Side chains at the interface of a minibinder and a NUDIX hydrolase

The target was a NUDIX hydrolase from Alphaproteobacteria, possibly one domain of a larger protein: MAPMSAGVLLYRRRGAEVDVLLVHPGGPFWRNKDAGSWQIPKGLIEPGEDASAAARREVEEELGIRLTGEFHRLGQLRQAGGKLVEAFALEQQVDIHAVESNLFEMEWPPRSGKMQSFPEIDEARWFALSSASPSMLISQRPLLDWLADYLRNDDSSASPLER

The starting design was a helical minibinder of 88 residues: GEGERALRSAARVVNKLRQALAHSLKHGLPPEALQYLIDAYRNARRTIPRLRRAARRDPDYRRAWRKYGRQMQIDERIAAVKLAELLQ

Co-folded model of the target and the binder:
């Protein structure tokens, strides 16, 4: 069974404009890469766990925040390695300066024998929905269109979850 | 002893390789970084049988193998699966 994650495209409205919250992966591999590196916050779905519950739990842990309100399901993405990501949307303001990330360790530099700690994510940033695409992982770019479609139809007060 | 230090060090390297692979699967990987993970895995794959052989002949290595060997082999198997996933 392919590994499954769940994540949240957090957004905010600023008049007619919409911003989305993306995160940049930490560690030495991504340290100097900006374009094509930004992603939604996400994490693994545990056995028996609903995708929406996993999204809430993992995003709260990854960003060190509480999420309030009902998610809208955007769809499912396929990432490298055959990984599947269930993506949700939530309208919520987030103070990007209050974000705290968990750490991971790896050997760095290569073959040095030195273990170093790095944050899982090293930055959270608001991007305008209209211009976020070049910054995002290619596999996640459909989320922007899915959010735009949802927002055009939001005047119906539709239920956030259908699957 | 020498066996204890060798096994403890190898087990930590393999465990942290598993963590680096998990991070890379979660967030993706720039192309130049893939070769680092391949080389790190190859080194682990060479080192583990060497240490197992040492454990057959040296009581210090044998005691250390009993302490660290099982988890190290589990971590190596997980790392192999994760690396294969990255290469797809």
């Amino acid at each position: 069974m392919a590994p499954m994650s769940a994540g949240v495209l957090l957004y905010r409205r600023r008049g007619a404009e919409v911003d989305v919250l993306l995160v940049h992966p930490g560690g030495p591999f991504w340290r100097n890469k900006d374009a094509g590196s930004w992603q939604i916050p996400k994490g693994l779905i545990e056995p028996g766990e609903d995708a929406s519950a996993a999204a809430r739990r993992e995003v709260e842990e990854e960003l060190g925040i509480r999420l309030t309100g009902e998610f809208h399901r955007l769809g499912q993405l396929r990432q490298a390695g055959g990984k599947l990501v269930e993506a949700f949307a939530l309208e919520q303001q987030v103070d990007i300066h209050a974000v705290e990330s968990n750490l991971f360790e790896m050997e760095w530099p290569p073959r040095s024998g030195k273990m170093q700690s790095f944050p899982e994510i090293d930055e959270a940033r608001w991007f305008a929905l209209s211009s976020a695409s070049p910054s995002m992982l290619i596999s996640q770019r459909p989320l922007l269109d899915w959010l735009a479609d949802y927002l055009r139809n939001d005047d119906s007060s539709a239920s956030p979850l259908e699957r | 002893g020498e066996g204890e230090r060798a096994l403890r060090s190898a087990a930590r390297v393999v465990n942290k390789l598993r963590q680096a692979l998990a991070h890379s699967l979660k967030h993706g990987l720039p192309p130049e970084a893939l070769q680092y993970l391949i080389d790190a895995y190859r080194n682990a794959r060479r080192t583990i049988p060497r240490l197992r052989r040492a454990a057959r002949r040296d009581p210090d290595y044998r005691r250390a193998w009993r302490k660290y060997g099982r988890q190290m082999q589990i971590d190596e198997r997980i790392a192999a699966v994760k690396l294969a996933e990255l290469l797809q």

The site on the target combined exposed hydrophobic side chains, including F29, W30, F104, M106 and M115, with an acidic patch formed by E58, E62 and E120. The binder's first helix ran along the target's strand at residues 104 to 107 and brought its own H23, K26 and H27 up to that patch. The following loop and second helix gathered around target F29.

All structures and binding effects here are computed estimates, and confirming them would take experiments. Each variant was made from, and compared with, the best design up to that point, called the baseline. Substitutions always refer to the binder.

The first variant combined G28→L and E85→L, and its predicted binding was weaker. In the binder's loop, G28 had made a backbone hydrogen bond to target W30, while E85 in the third helix only grazed target P3 and G81. The variant could not be placed reliably. The loop may have needed glycine's freedom to turn, but neither substitution was tested alone.

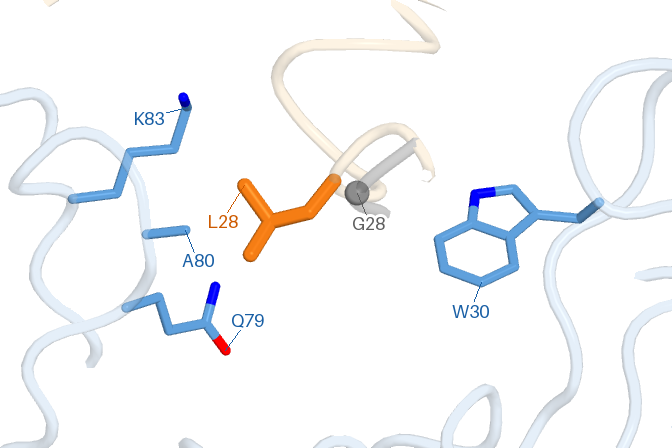
G28→L with target W30, Q79, A80 and K83, showing the old residue in gray, the new one in orange and the target's residues in blue. Dashes in these pictures mark polar contacts in a single prediction; only those that persist from model to model count as bonds in the text.

D39→Y, in the second helix, was predicted to impair binding. The aspartate had sat just within reach of target R111, and the tyrosine version gave no dependable model. Losing a loose attraction between opposite charges is one possible cause.

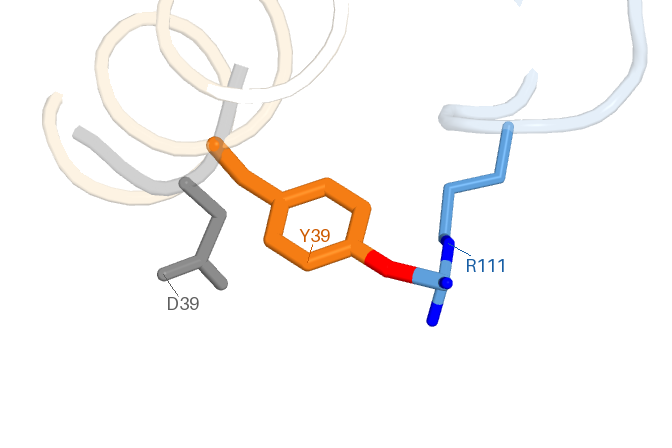
D39→Y beside target R111.

Pairing A20→R with E85→D had a negative predicted effect. Binder A20, in the first helix, had rested against target M106, whereas E85 was peripheral. A long, charged arginine might fit poorly in an alanine's space, though the modelled complex was too uncertain to show this.

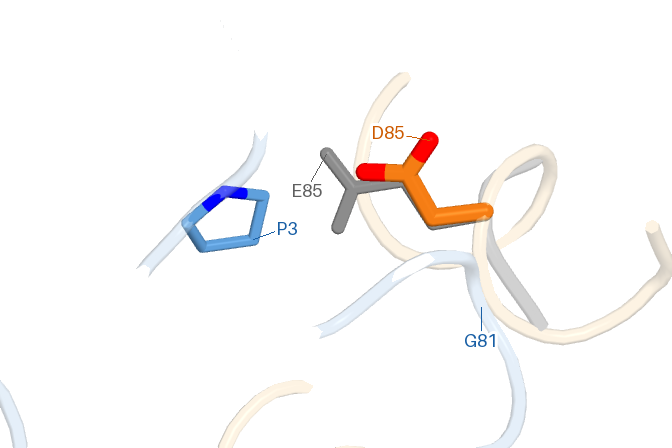
E85→D near target P3 and G81, with the variant overlaid on the baseline's pose.

V13→S with H27→M was expected to hurt. In the first helix, V13 had touched target M115, and H27 had lain against target P25 while hydrogen bonding to target E120 and, through its backbone, Q39. No clear binding arrangement emerged, so the cost could have come from losing either the hydrophobic valine or the histidine ring.

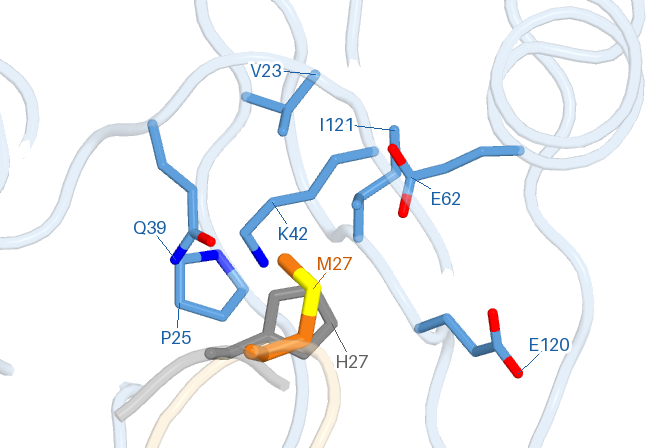
H27→M among target P25, Q39, E120 and I121.

With E32→S alone, predicted binding was weaker. The glutamate, near the start of the second helix, had formed a salt bridge with target K33. A short, neutral serine cannot replace that pairing, a plausible explanation even though the variant's placement was unresolved.

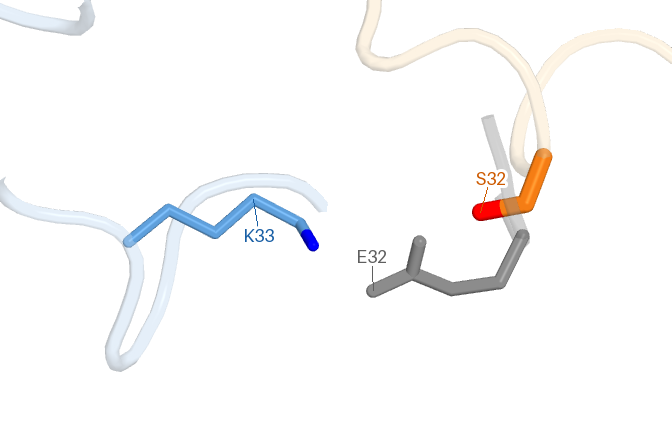
E32→S next to target K33.

L29→G, in the loop, was predicted to improve binding greatly, and this variant replaced the starting design as the baseline. The leucine had leaned on target F29, while the glycine merely brushed target W30. Elsewhere, binder V13 reached target E107, binder Q19 hydrogen bonded to the backbone of target E105, and binder K26 gained a salt bridge to target E120. In exchange, the binder's A20 left target M106, and its K26 and H27 lost hydrogen bonds to target K83 and E120, respectively. Removing the leucine probably let the first helix settle differently, which suggests that a side chain can touch the target and still hold a design back.

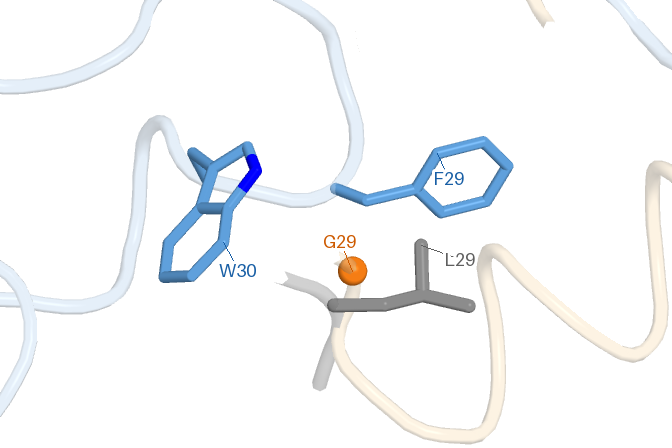
L29→G with target F29 and W30.

E32→D together with E85→H was predicted to be very damaging. The shorter aspartate kept the salt bridge to target K33 but lost the glutamate's contact with target F29. Binder E85, which in this baseline paired with target K83, gave way to a histidine that hardly met the target. Binder K26 also lost its bridge to target E120. Glutamate's reach may matter at position 32, although either substitution could be responsible.

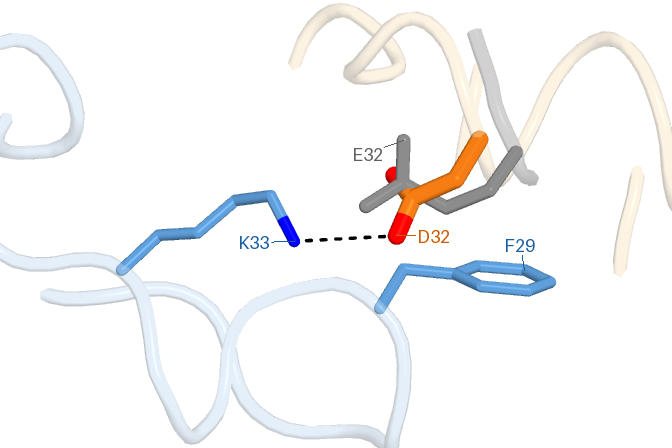
E32→D with target F29 and K33.

H27→N had a strongly negative predicted effect. Like the histidine, the asparagine touched target P25 and made a backbone hydrogen bond to target Q39. The differences lay nearby, notably at target E120, which lost its salt bridge to binder K26 and bonded to binder H23 through its side chain instead of its backbone. A ring at position 27 may help hold these neighbors in place.

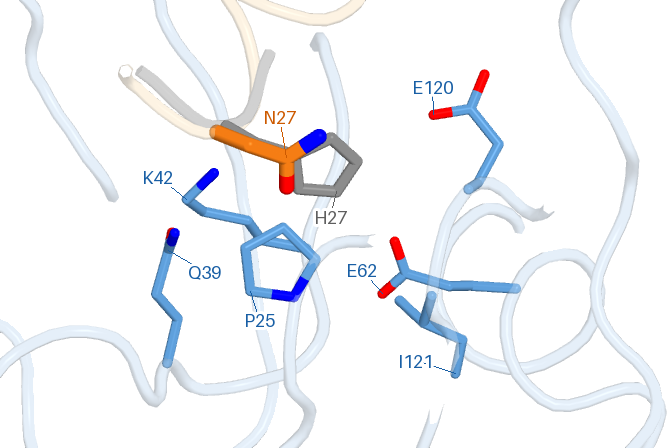
H27→N amid target P25, Q39, K42 and E120.

At the same position, H27→E was expected to hurt severely. The histidine's contacts with target P25 and Q39 could not be followed, because the variant had no trustworthy pose. A negative charge close to target E62 and E120 would probably be repelled, adding to the cost of losing the ring.

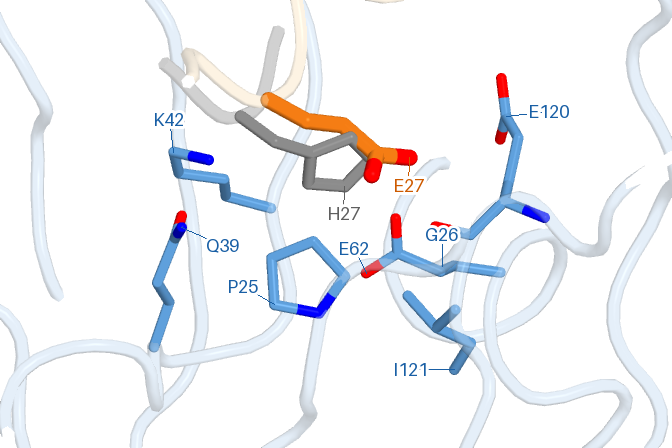
H27→E near target P25, Q39, E62 and E120, with the variant superimposed on the baseline's pose.

R12→Q and H27→F together gave stronger predicted binding, and both were carried forward. The glutamine lay against target M115, as the arginine had. The phenylalanine preserved the contact with target P25 and the backbone bond to target Q39, and also pressed against the target's Q39, E120 and I121. That broader fit points to the larger, hydrophobic ring as the likely contributor, though its effect was not isolated.

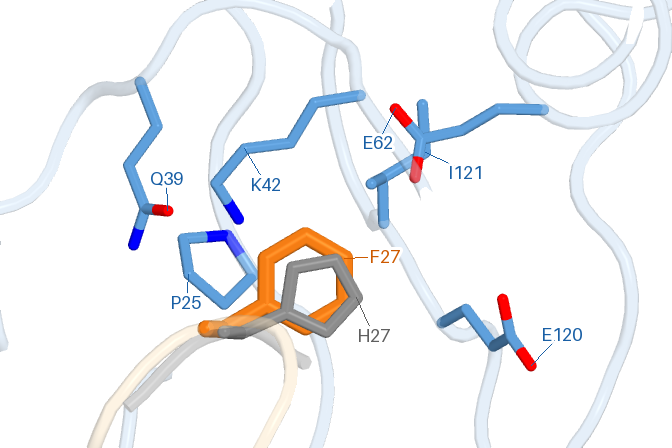
H27→F surrounded by target P25, Q39, E120 and I121.

Q19→H with H23→L, both in the first helix, was predicted to impair binding sharply. Histidine at 19 made no lasting contact, giving up the hydrogen bond to the backbone of target E105. Leucine at 23 still met target F104 and E120, but its side chain could not bond to the E120 backbone. Binder K26 and F27 lost their hold on that glutamate too. Hydrophobic contact alone apparently did not make up for the pair's hydrogen bonds.

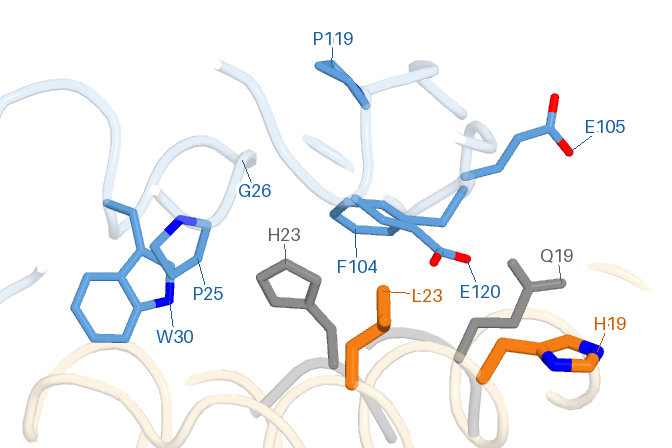
H23→L and Q19→H with target F104, E105, P119 and E120.

K16→G combined with A33→N was predicted to be advantageous, and this variant became the baseline. The lysine had touched target M115 and formed a salt bridge with target E105, while the glycine only skimmed that strand. In the second helix, asparagine met target F29 just as alanine had. Binder A20 regained its contact with target M106, so less bulk at position 16 may have allowed a closer fit, though the asparagine could also have contributed.

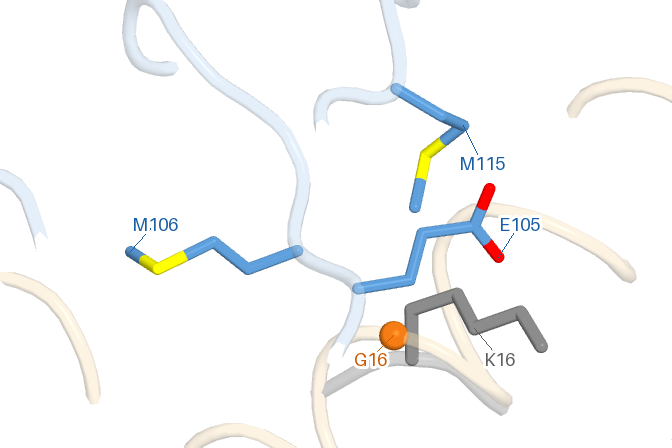
K16→G facing target E105, M106 and M115.

G29→V plus N33→D was predicted to be tolerated, with essentially no change, and the baseline stayed as it was. Target F29 gained contacts with the valine and binder L37, kept one with binder position 33, and lost one with binder E32. These changes may have balanced out. Glycine was evidently not the only workable residue at position 29, at least in this pairing.

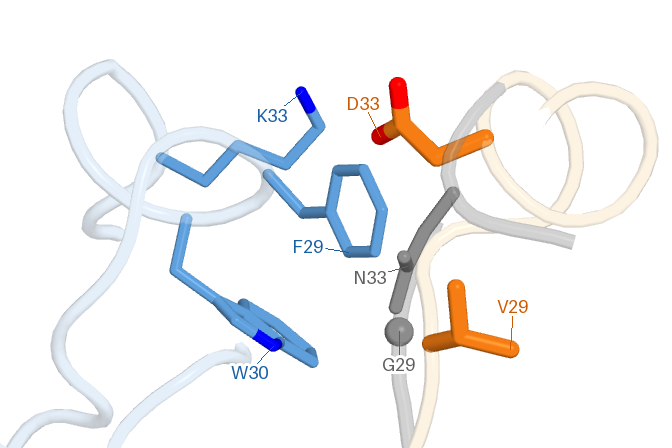
N33→D and G29→V with target F29, W30 and K33.

For G16→E with N33→T, predicted binding was much weaker. Threonine retained the contact with target F29. The glutamate reached target E105 and M115, but in doing so put its negative charge beside that of E105. The binder's V13, A20 and Y36 lost contacts with the target's E107, M106 and W108, respectively. Repulsion and added bulk at position 16 offer a reasonable explanation, without ruling out a cost from the threonine.

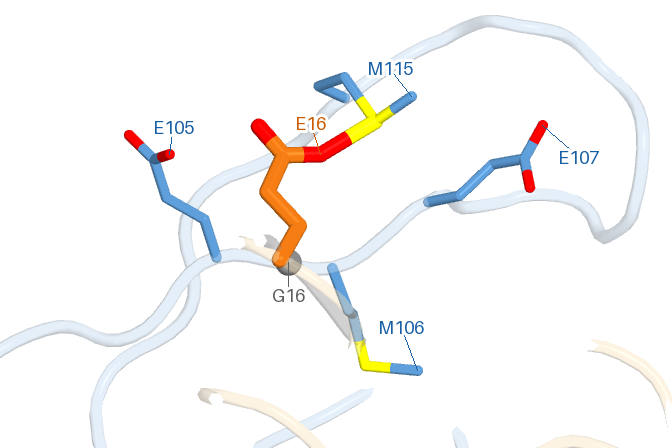
G16→E alongside target E105, M106, E107 and M115.

N15→Y with F27→V had a large negative predicted effect. In the first helix, N15 had scarcely reached target E105, and the tyrosine found no stable partner. The valine kept target P25 and the backbone bond to target Q39, and touched target W30, but no longer reached target E120 or I121. Binder H23 also lost its bond to the E120 backbone. This was consistent with position 27 preferring a ring to a small hydrophobic group.

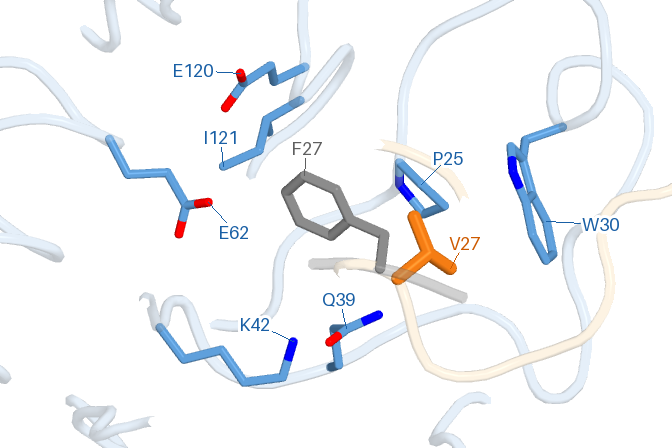
F27→V among target P25, W30, Q39, E120 and I121.

Q12→I was predicted to be about neutral and was not kept. Isoleucine rested on target M115, as glutamine and arginine had before it. All three offer a stretch of hydrocarbon, which may be all that this contact required.

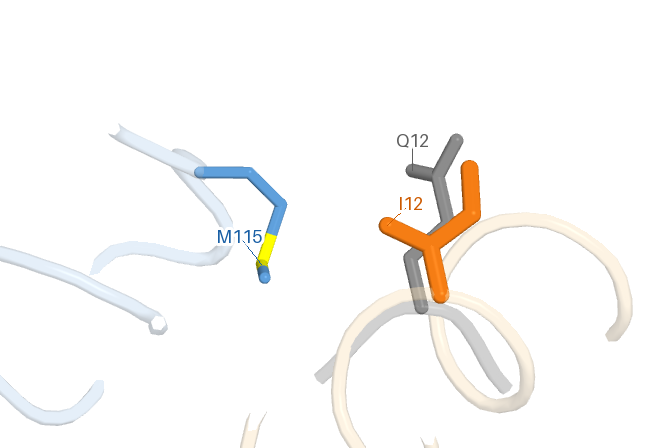
Q12→I beside target M115.

Y36→M with N43→Q, both in the second helix, was expected to hurt. The tyrosine had spanned target F29, M106, W108 and P110 and hydrogen bonded to the backbone of target E107. Methionine kept only F29 and W108 of those partners, while position 43 lost just a faint contact with target R111. The missing ring and hydroxyl seem the likelier cause, and new contacts from binder N33 and L37 to target F29 apparently did not compensate.

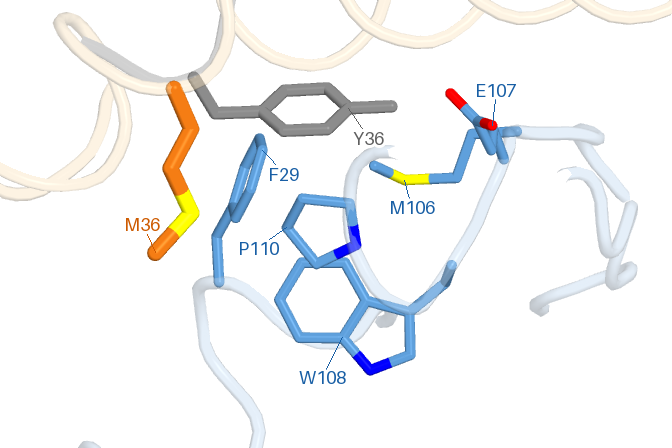
Y36→M with target F29, M106, E107, W108 and P110.

The best design overall carried R12→Q, K16→G, H27→F, L29→G and A33→N. Its interface was modelled with confidence, and its predicted binding was far stronger than that of the starting design. Its sequence was: GEGERALRSAAQVVNGLRQALAHSLKFGGPPENLQYLIDAYRNARRTIPRLRRAARRDPDYRRAWRKYGRQMQIDERIAAVKLAELLQ

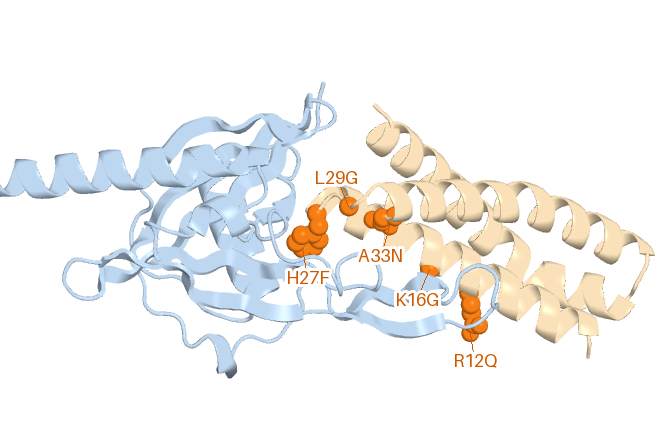
The whole final complex, with the target in pale blue, the binder in pale orange and the side chains that differ from the start as orange spheres.

Against this target, the predictions favored a binder anchored around target E120 by three residues: a histidine at 23 that both packs and hydrogen bonds, a lysine at 26 that pairs with target E58, E62 and E120, and an aromatic ring at 27 that covers target P25 and I121. Along the target's strand, they favored a hydrogen-bonding glutamine at binder position 19 and small residues at 16 and 20, while position 12 was permissive. Around target F29, the preferred binder had P30, a glutamate at 32 that also paired with target K33, and a tyrosine at 36 that extended to target M106, E107 and W108.

The predictions argued against leucine at binder position 29, small or acidic residues at 27, serine at 32 and tyrosine at 39. Less certainly, because the evidence came from paired substitutions, they also disfavored replacing the binder's G28 or E85, placing a negative charge at 16 beside target E105, and giving up hydrogen bonds to the target's backbone.